Minibinder design against hypoxanthine phosphoribosyltransferase

The binder covers a surface of hypoxanthine phosphoribosyltransferase made of a strand near the C-terminus and several neighbouring loops, where aromatic side chains lie beside charged ones. All structures and binding effects described here come from computation and would have to be confirmed by experiment.

Target sequence: MKERVEVMISADAISKRLEEMAEQIYEDFGGEQVELVCVLKGAVMTLTELSKRLKMPVTMSFMDVSSYGNGTESSGKIKILRDLDEDISGKNVLLIEDIIDSGRTLSHLRDLLLKREPKSFKICTLLDKPDRRVADVPVDYVGFTIPDAFVVGYGLDYAQRYRNLNYVGILHFDEA

Starting binder, 69 residues: DKFVEKFLKNIDDKELEEILKNMSEEELKKLFPKFLSALQKNHDFSEEEKSKIYDFLDIIKARIREYEQ

Computed backbone of the complex, before any changes:
Amino acid sequence: MKERVEVMISADAISKRLEEMAEQIYEDFGGEQVELVCVLKGAVMTLTELSKRLKMPVTMSFMDVSSYGNGTESSGKIKILRDLDEDISGKNVLLIEDIIDSGRTLSHLRDLLLKREPKSFKICTLLDKPDRRVADVPVDYVGFTIPDAFVVGYGLDYAQRYRNLNYVGILHFDEA
Amino acid sequence: DKFVEKFLKNIDDKELEEILKNMSEEELKKLFPKFLSALQKNHDFSEEEKSKIYDFLDIIKARIREYEQ
């Protein structure tokens, strides 16, 4: 089978949407400093491009988590592969994810980070697949709402490929 | 497509997770295209069946990532 990527969301559309979200984030935080918490690896492109458009002081922290630790999704457990280097207590935190679909992993991560007592906590995702949602987690900023499709690009991958596309696309496997 | 339909009908979620847990990276990379292609080409799947296929694709993707260094 031959791999093919169909453009779903263009680079220009993403750029415009990130500008809109950055403006709203600036207003919502009152221009105060924000700690951007990036979930590796998928959110890296969104983090870097969003941060360039934010007008308040920003700092960045990175964590790496696994959504699949022991073979059960019903548990909702995450495994922290690399935790944040610094304490987020008392900080304005904006969690950056590439996509929310079921919401189970994101809900668990939200609960974990809230226990660290940030001053404020908000969530931004580039993509939202609400038809897959099973956990009620508030996402404060959504780039794009998409249908059920397997997407790659802008940090999202298949087998580590396609992360560097400057757009979001639907992955297809066609007959060769 | 018929392979995916037969596989999903005959194996419950627990059995499938156990089978996927024991597959090699190469086997998983062969399996992922079959499930995704079936989902994209066959519009006869129920919403429950589509949800099950997406769940399996997520598991396969996670398993492939465990092998990557």

The binder meets the target with its third and fourth helices. Each trial makes substitutions in the binder and is compared with the reference, the best design so far, which is initially the starting binder.

Trial 1 makes D58Y and E68Q in helix 4. D58 forms a salt bridge with target R132 but lies near the like-charged D101, while E68 touches target A159 and hydrogen-bonds to Q160. Predicted binding is improved, and both substitutions enter the reference. Y58 hydrogen-bonds to target K129, and Q68 rests against A159 and Q160. Removing acidic groups from an acid-rich neighbourhood may help, though the two effects cannot be separated.

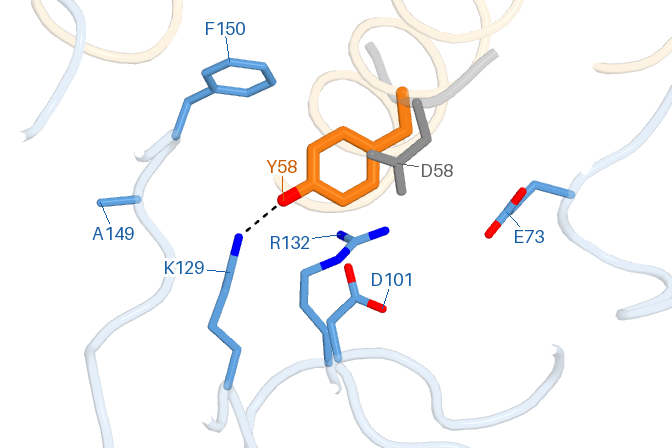
D58Y near target D101, K129 and R132, with the old side chain in gray, the new one in orange and target residues in blue. Throughout, dashed lines are the polar contacts of just the one model drawn; the discussion ignores those that don't recur across predictions.

Trial 2 pairs Q40R with E66S. Q40, in helix 3, hydrogen-bonds to target H172 and the backbone of L171; E66 has no lasting contact. The variant is expected to be a much weaker binder. R40 still touches H172 but makes neither hydrogen bond, suggesting that glutamine's amide suits this strand better than a long, charged group.

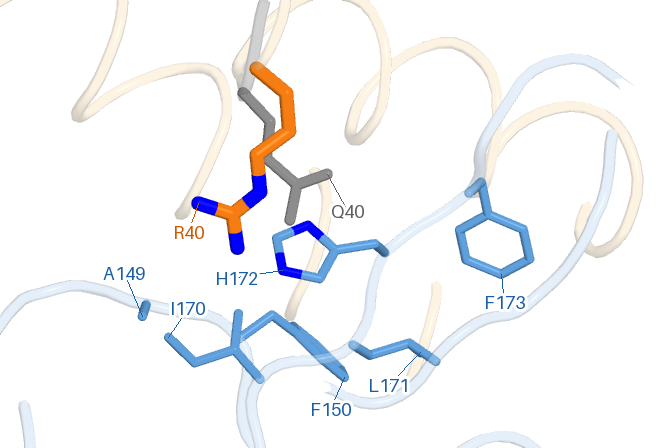
Q40R beside target L171, H172 and F173.

Trial 3 introduces P33A and R65D. P33, in helix 3, lies against target F173, and R65, in helix 4, forms a salt bridge with target D157 while sitting near the positive R163. The pair is predicted to be helpful and is carried forward. A33 keeps the F173 contact. D65 puts a like charge near D157, but binder K61 now packs against that aspartate and forms a salt bridge with it, in place of a backbone hydrogen bond. This pairing, or a steadier helix without proline, may account for the gain.

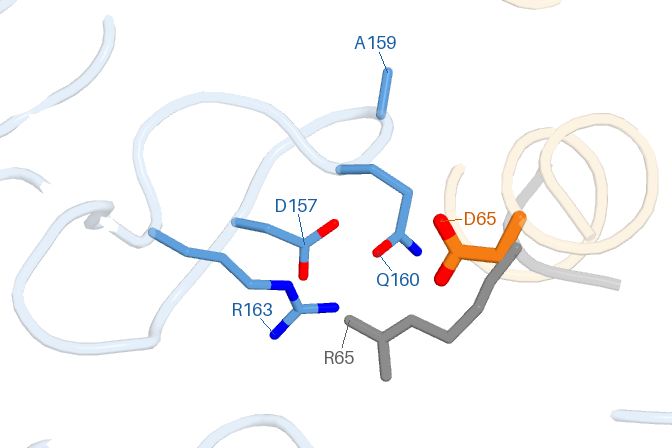
R65D near target D157, Q160 and R163.

Trial 4 makes K29I and K34F in helix 3, where K29 grazes target Y158 and A159 and K34 grazes target M1. Predicted binding is sharply reduced. I29 only brushes Y158, and F34 finds no stable partner. These small contact changes do not explain the loss, although leaving greasy side chains exposed may be costly.

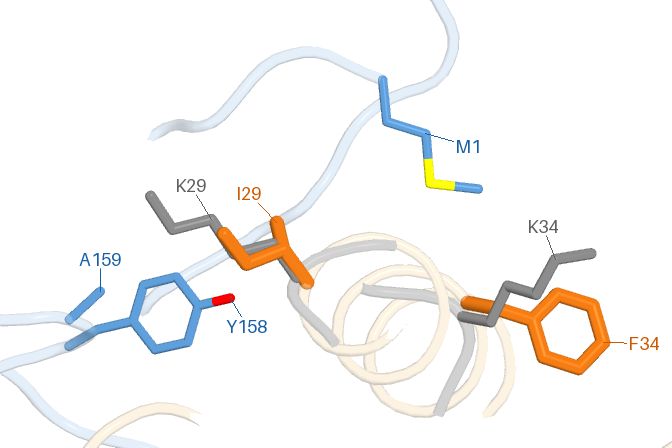
K29I and K34F with target M1, Y158 and A159.

Trial 5 combines L36G and K61E. L36, in helix 3, nestles against target F150, L171 and F173; K61 touches target F150 and pairs with D157. The combination is expected to hurt badly, and the binder can no longer be placed with confidence. Glycine removes a hydrophobic side chain and tends to loosen helices, while glutamate would face the negative D157. Either could be responsible.

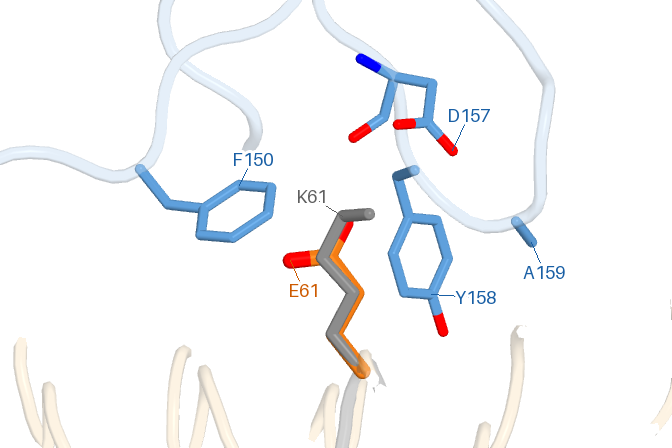
K61E near target F150 and D157, with the variant laid onto the earlier design's pose.

Trial 6 tests S51Y and K61F in helix 4. S51 lightly touches target R132, and K61 holds its salt bridge to D157. The result is expected to be a far weaker binder. It adopts a different pose, with Y51 out of steady contact and F61 against target M1, F173, D174 and E175. A ring cannot replace lysine's charge, which may be why the original arrangement is lost.

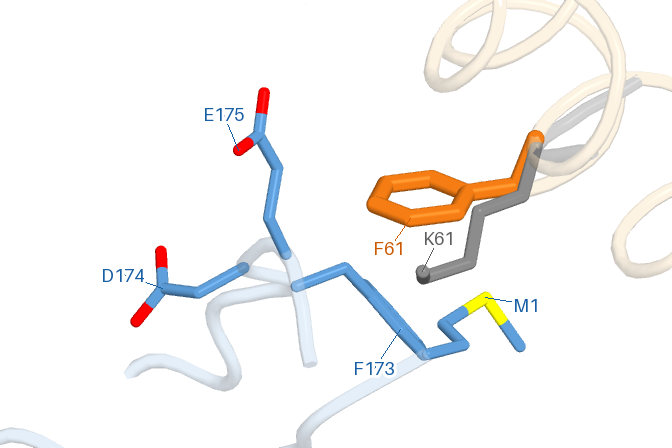
K61F near target M1, F173, D174 and E175, with the old binder laid onto the new pose.

Trial 7 makes L36F and I59M. L36 contacts target F150, L171 and F173, and I59, in helix 4, contacts target T72. The pair is predicted to be very harmful. F36 keeps both aromatic neighbours but loses L171, and M59 only skims T72. Binder A33 gains contact with target M1, while binder Y54 loses a hydrogen bond to the A149 backbone. The rigid ring may fit less well than leucine, though I59M could contribute.

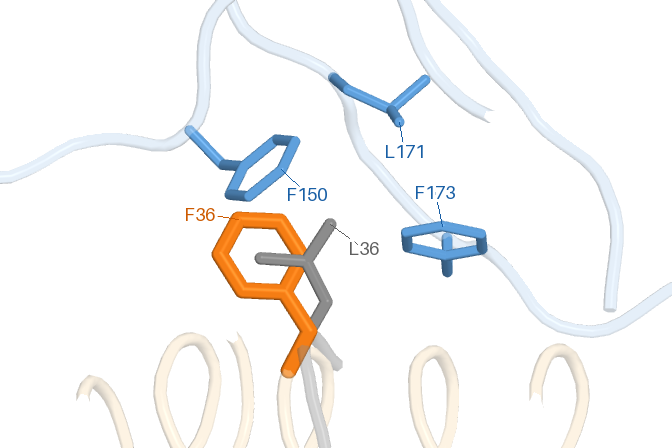
L36F among target F150, L171 and F173.

Trial 8 changes two residues with no persistent target contact, L39V in helix 3 and R63Q in helix 4. Predicted binding is improved, and this design becomes the reference. Neither new residue engages the target. Elsewhere, binder L36 loses its contact with F150, K41 its salt bridge with E175, and Y54 its hydrogen bond to the A149 backbone. The contacts do not explain the gain, which may arise within the binder itself.

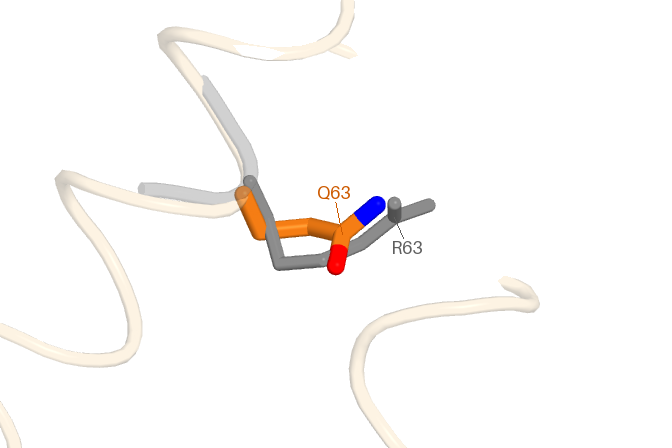
R63Q, with no target residue close enough to draw.

Trial 9 applies K41R and D55E. K41, in helix 3, brushes target F173, D174 and E175, while D55, in helix 4, forms a salt bridge with target R132. Although both charges are preserved, the substitutions are expected to hurt considerably. The binder sits in another pose, where R41 grazes target D101 and E55 has no steady partner. The R132 pairing may depend on aspartate's shorter reach.

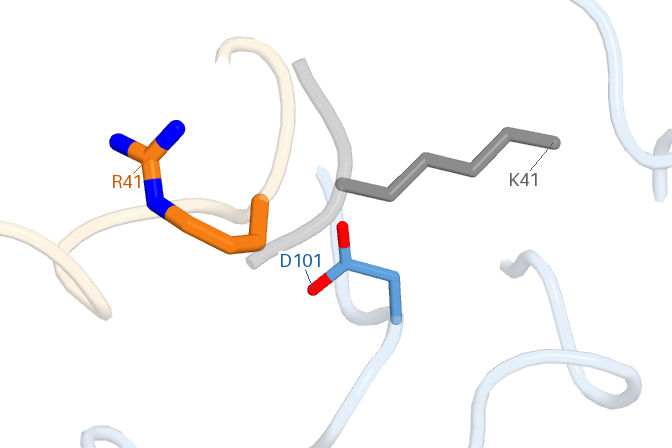
K41R near target D101, with the old binder laid onto the new pose.

Trial 10 makes Y54T and I64L in helix 4. Y54 lies against target D148 and A149, and I64 against target Y158 and A159. Predicted binding is reduced. T54 touches R132 instead of its former partners, and L64 retains only Y158. Both changes plausibly loosen the helix's fit against these loops.

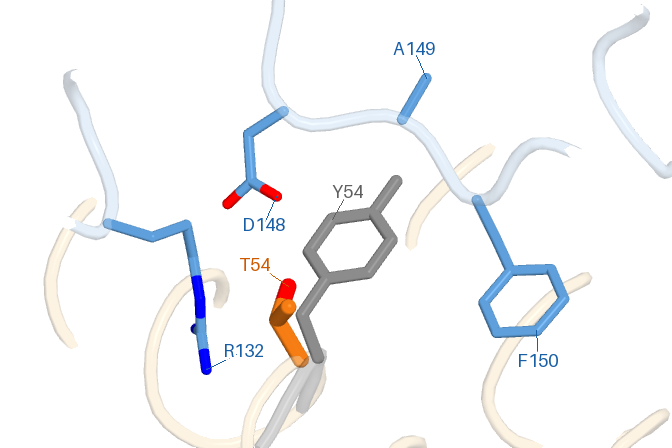
Y54T near target R132, D148 and A149.

Trial 11 couples Y54V with Q68H. Y54 again starts against target D148 and A149, and Q68 against target Q160. This design is expected to be a much weaker binder. The pose shifts, with V54 touching only D148 and H68 still beside Q160. Like threonine, valine may be too small to replace the tyrosine ring, and branching close to the backbone suits a helix poorly.

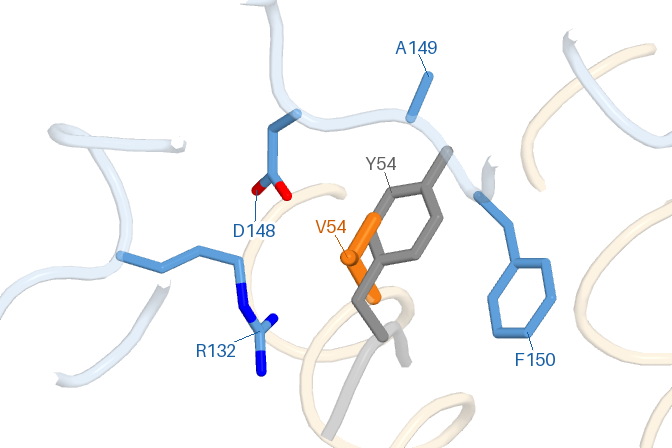
Y54V near target D148, A149 and F150.

Trial 12 introduces K14M and F32I. K14, in helix 2, makes no regular contact; F32, in helix 3, packs against target F150, Y158 and F173. Predicted binding is essentially unchanged, so the reference stays. M14 remains out of contact, and I32 keeps Y158 and F173 but loses F150. Binder L36 and L57 now reach F150, and Y58 hydrogen-bonds to the A149 backbone, perhaps compensating for this and for I64 losing Y158.

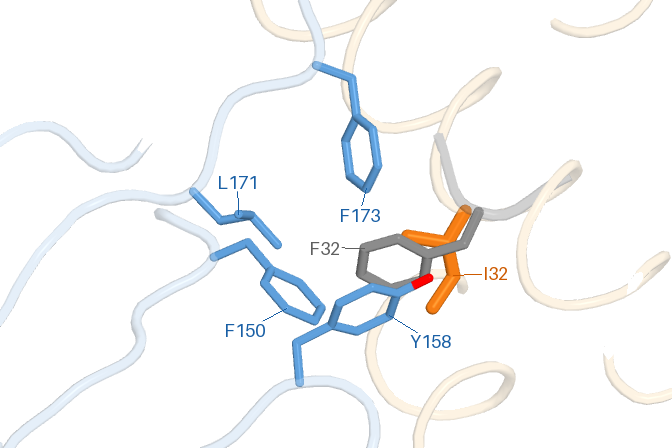
F32I among target F150, Y158 and F173.

Trial 13 makes E17D and F32Y. E17, in helix 2, has no steady contact, while F32 sits among the target's three aromatic rings. Predicted binding is greatly reduced. Y32 keeps all those neighbours, and D17 touches target G71 and T72, hydrogen-bonding to the latter. Binder Y54 and L57 gain contact with F150, and I59 with G71, but K61 stops packing against D157. A hydroxyl may be unwelcome in the nonpolar cluster, though the contacts give no clear explanation.

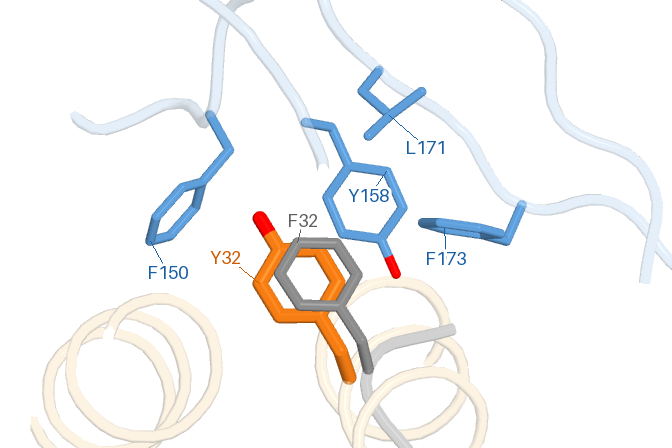
F32Y with target F150, Y158, L171 and F173.

Trial 14 pairs A33L with K61L. A33 rests on target F173, and K61 contacts target F150 and D157. These substitutions are predicted to be very harmful, and no reliable pose emerges. Leucine may crowd F173 at position 33, and at 61 it shares a shortcoming with glutamate and phenylalanine: it offers D157 no positive charge.

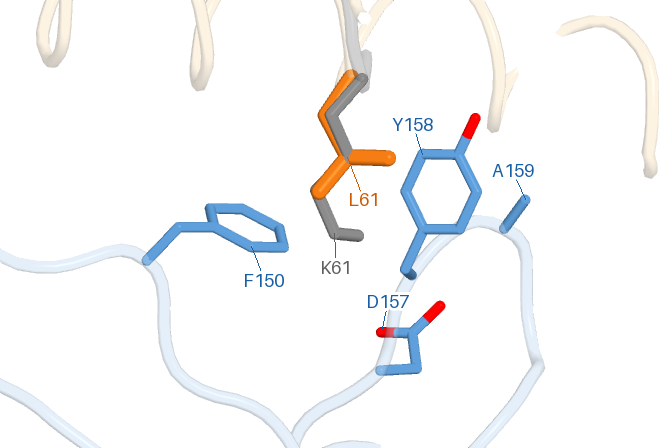
K61L near target F150, D157 and Y158.

Trial 15 tests D13S and K41L. D13, in helix 2, has no stable contact, and K41 skims target F173, D174 and E175. The pair is expected to hurt binding. The pose shifts, bringing L41 against target R132, and binder Q40 stops packing against H172. Since the pose also moved in the arginine variant, lysine at 41 may help orient the binder, although neither trial isolates it.

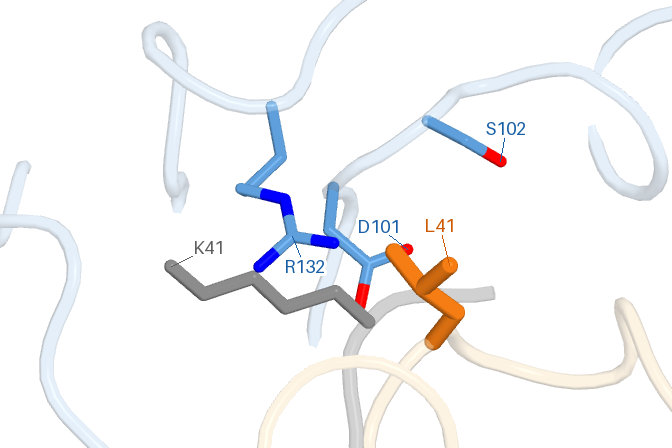
K41L near target D101, S102 and R132, with the old binder laid onto the new pose.

Trial 16 makes F32D and Y54K. F32 contacts target F150, Y158 and F173, and Y54 contacts target D148 and A149. Predicted binding is severely reduced, with no dependable placement of the binder. Burying aspartate among aromatic rings is probably costly, and lysine lacks the broad face of tyrosine.

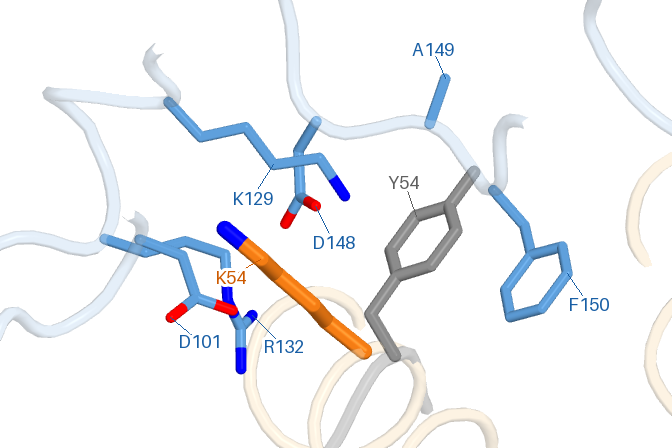
Y54K near target R132, D148 and A149, with the variant laid onto the earlier design's pose.

Trial 17 combines E17H and D55R. E17 makes no lasting contact, whereas D55 pairs with target R132. The variant is expected to be a far weaker binder. It takes a different pose in which neither new residue holds a contact. Arginine would repel R132, and the loss of this salt bridge in both variants at 55 suggests that it matters.

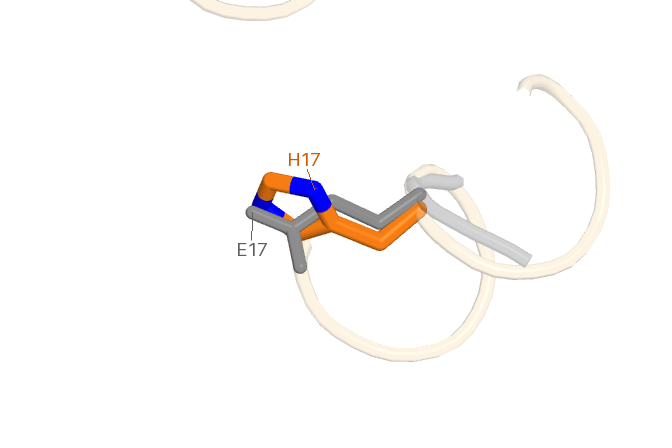
E17H, with the old binder laid onto the new pose and no target residue close enough to draw.

The best design is the reference from trial 8, carrying P33A, L39V, D58Y, R63Q, R65D and E68Q. Its predicted binding is much improved over the start, and its interface is modelled with confidence.

Final binder: DKFVEKFLKNIDDKELEEILKNMSEEELKKLFAKFLSAVQKNHDFSEEEKSKIYDFLYIIKAQIDEYQQ

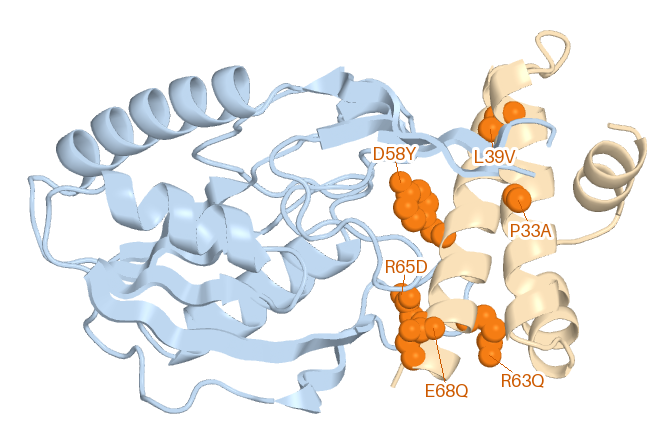
The whole final complex, with the target in pale blue, the binder in pale orange and side chains that differ from the start as orange spheres.

The predictions favor a nonpolar centre against target F150, Y158, L171 and F173, supplied by binder F32, a small A33 and L36. Isoleucine appears tolerable at 32. Around this centre, they favor Q40 hydrogen-bonding to target L171 and H172, Y54 covering D148 and A149, Y58 reaching K129 and F150, and I64 and Q68 lying along Y158 to Q160. Two salt bridges appear worth keeping: binder K61 with target D157, and binder D55 with target R132, which also hydrogen-bonds to the backbone of binder S51.

The predictions argue against polar groups at 32, glycine or a ring at 36, arginine at 40, smaller side chains at 54, replacing K41 or D55, and losing the positive charge at 61. Because every trial changes two positions, each of these preferences remains an inference.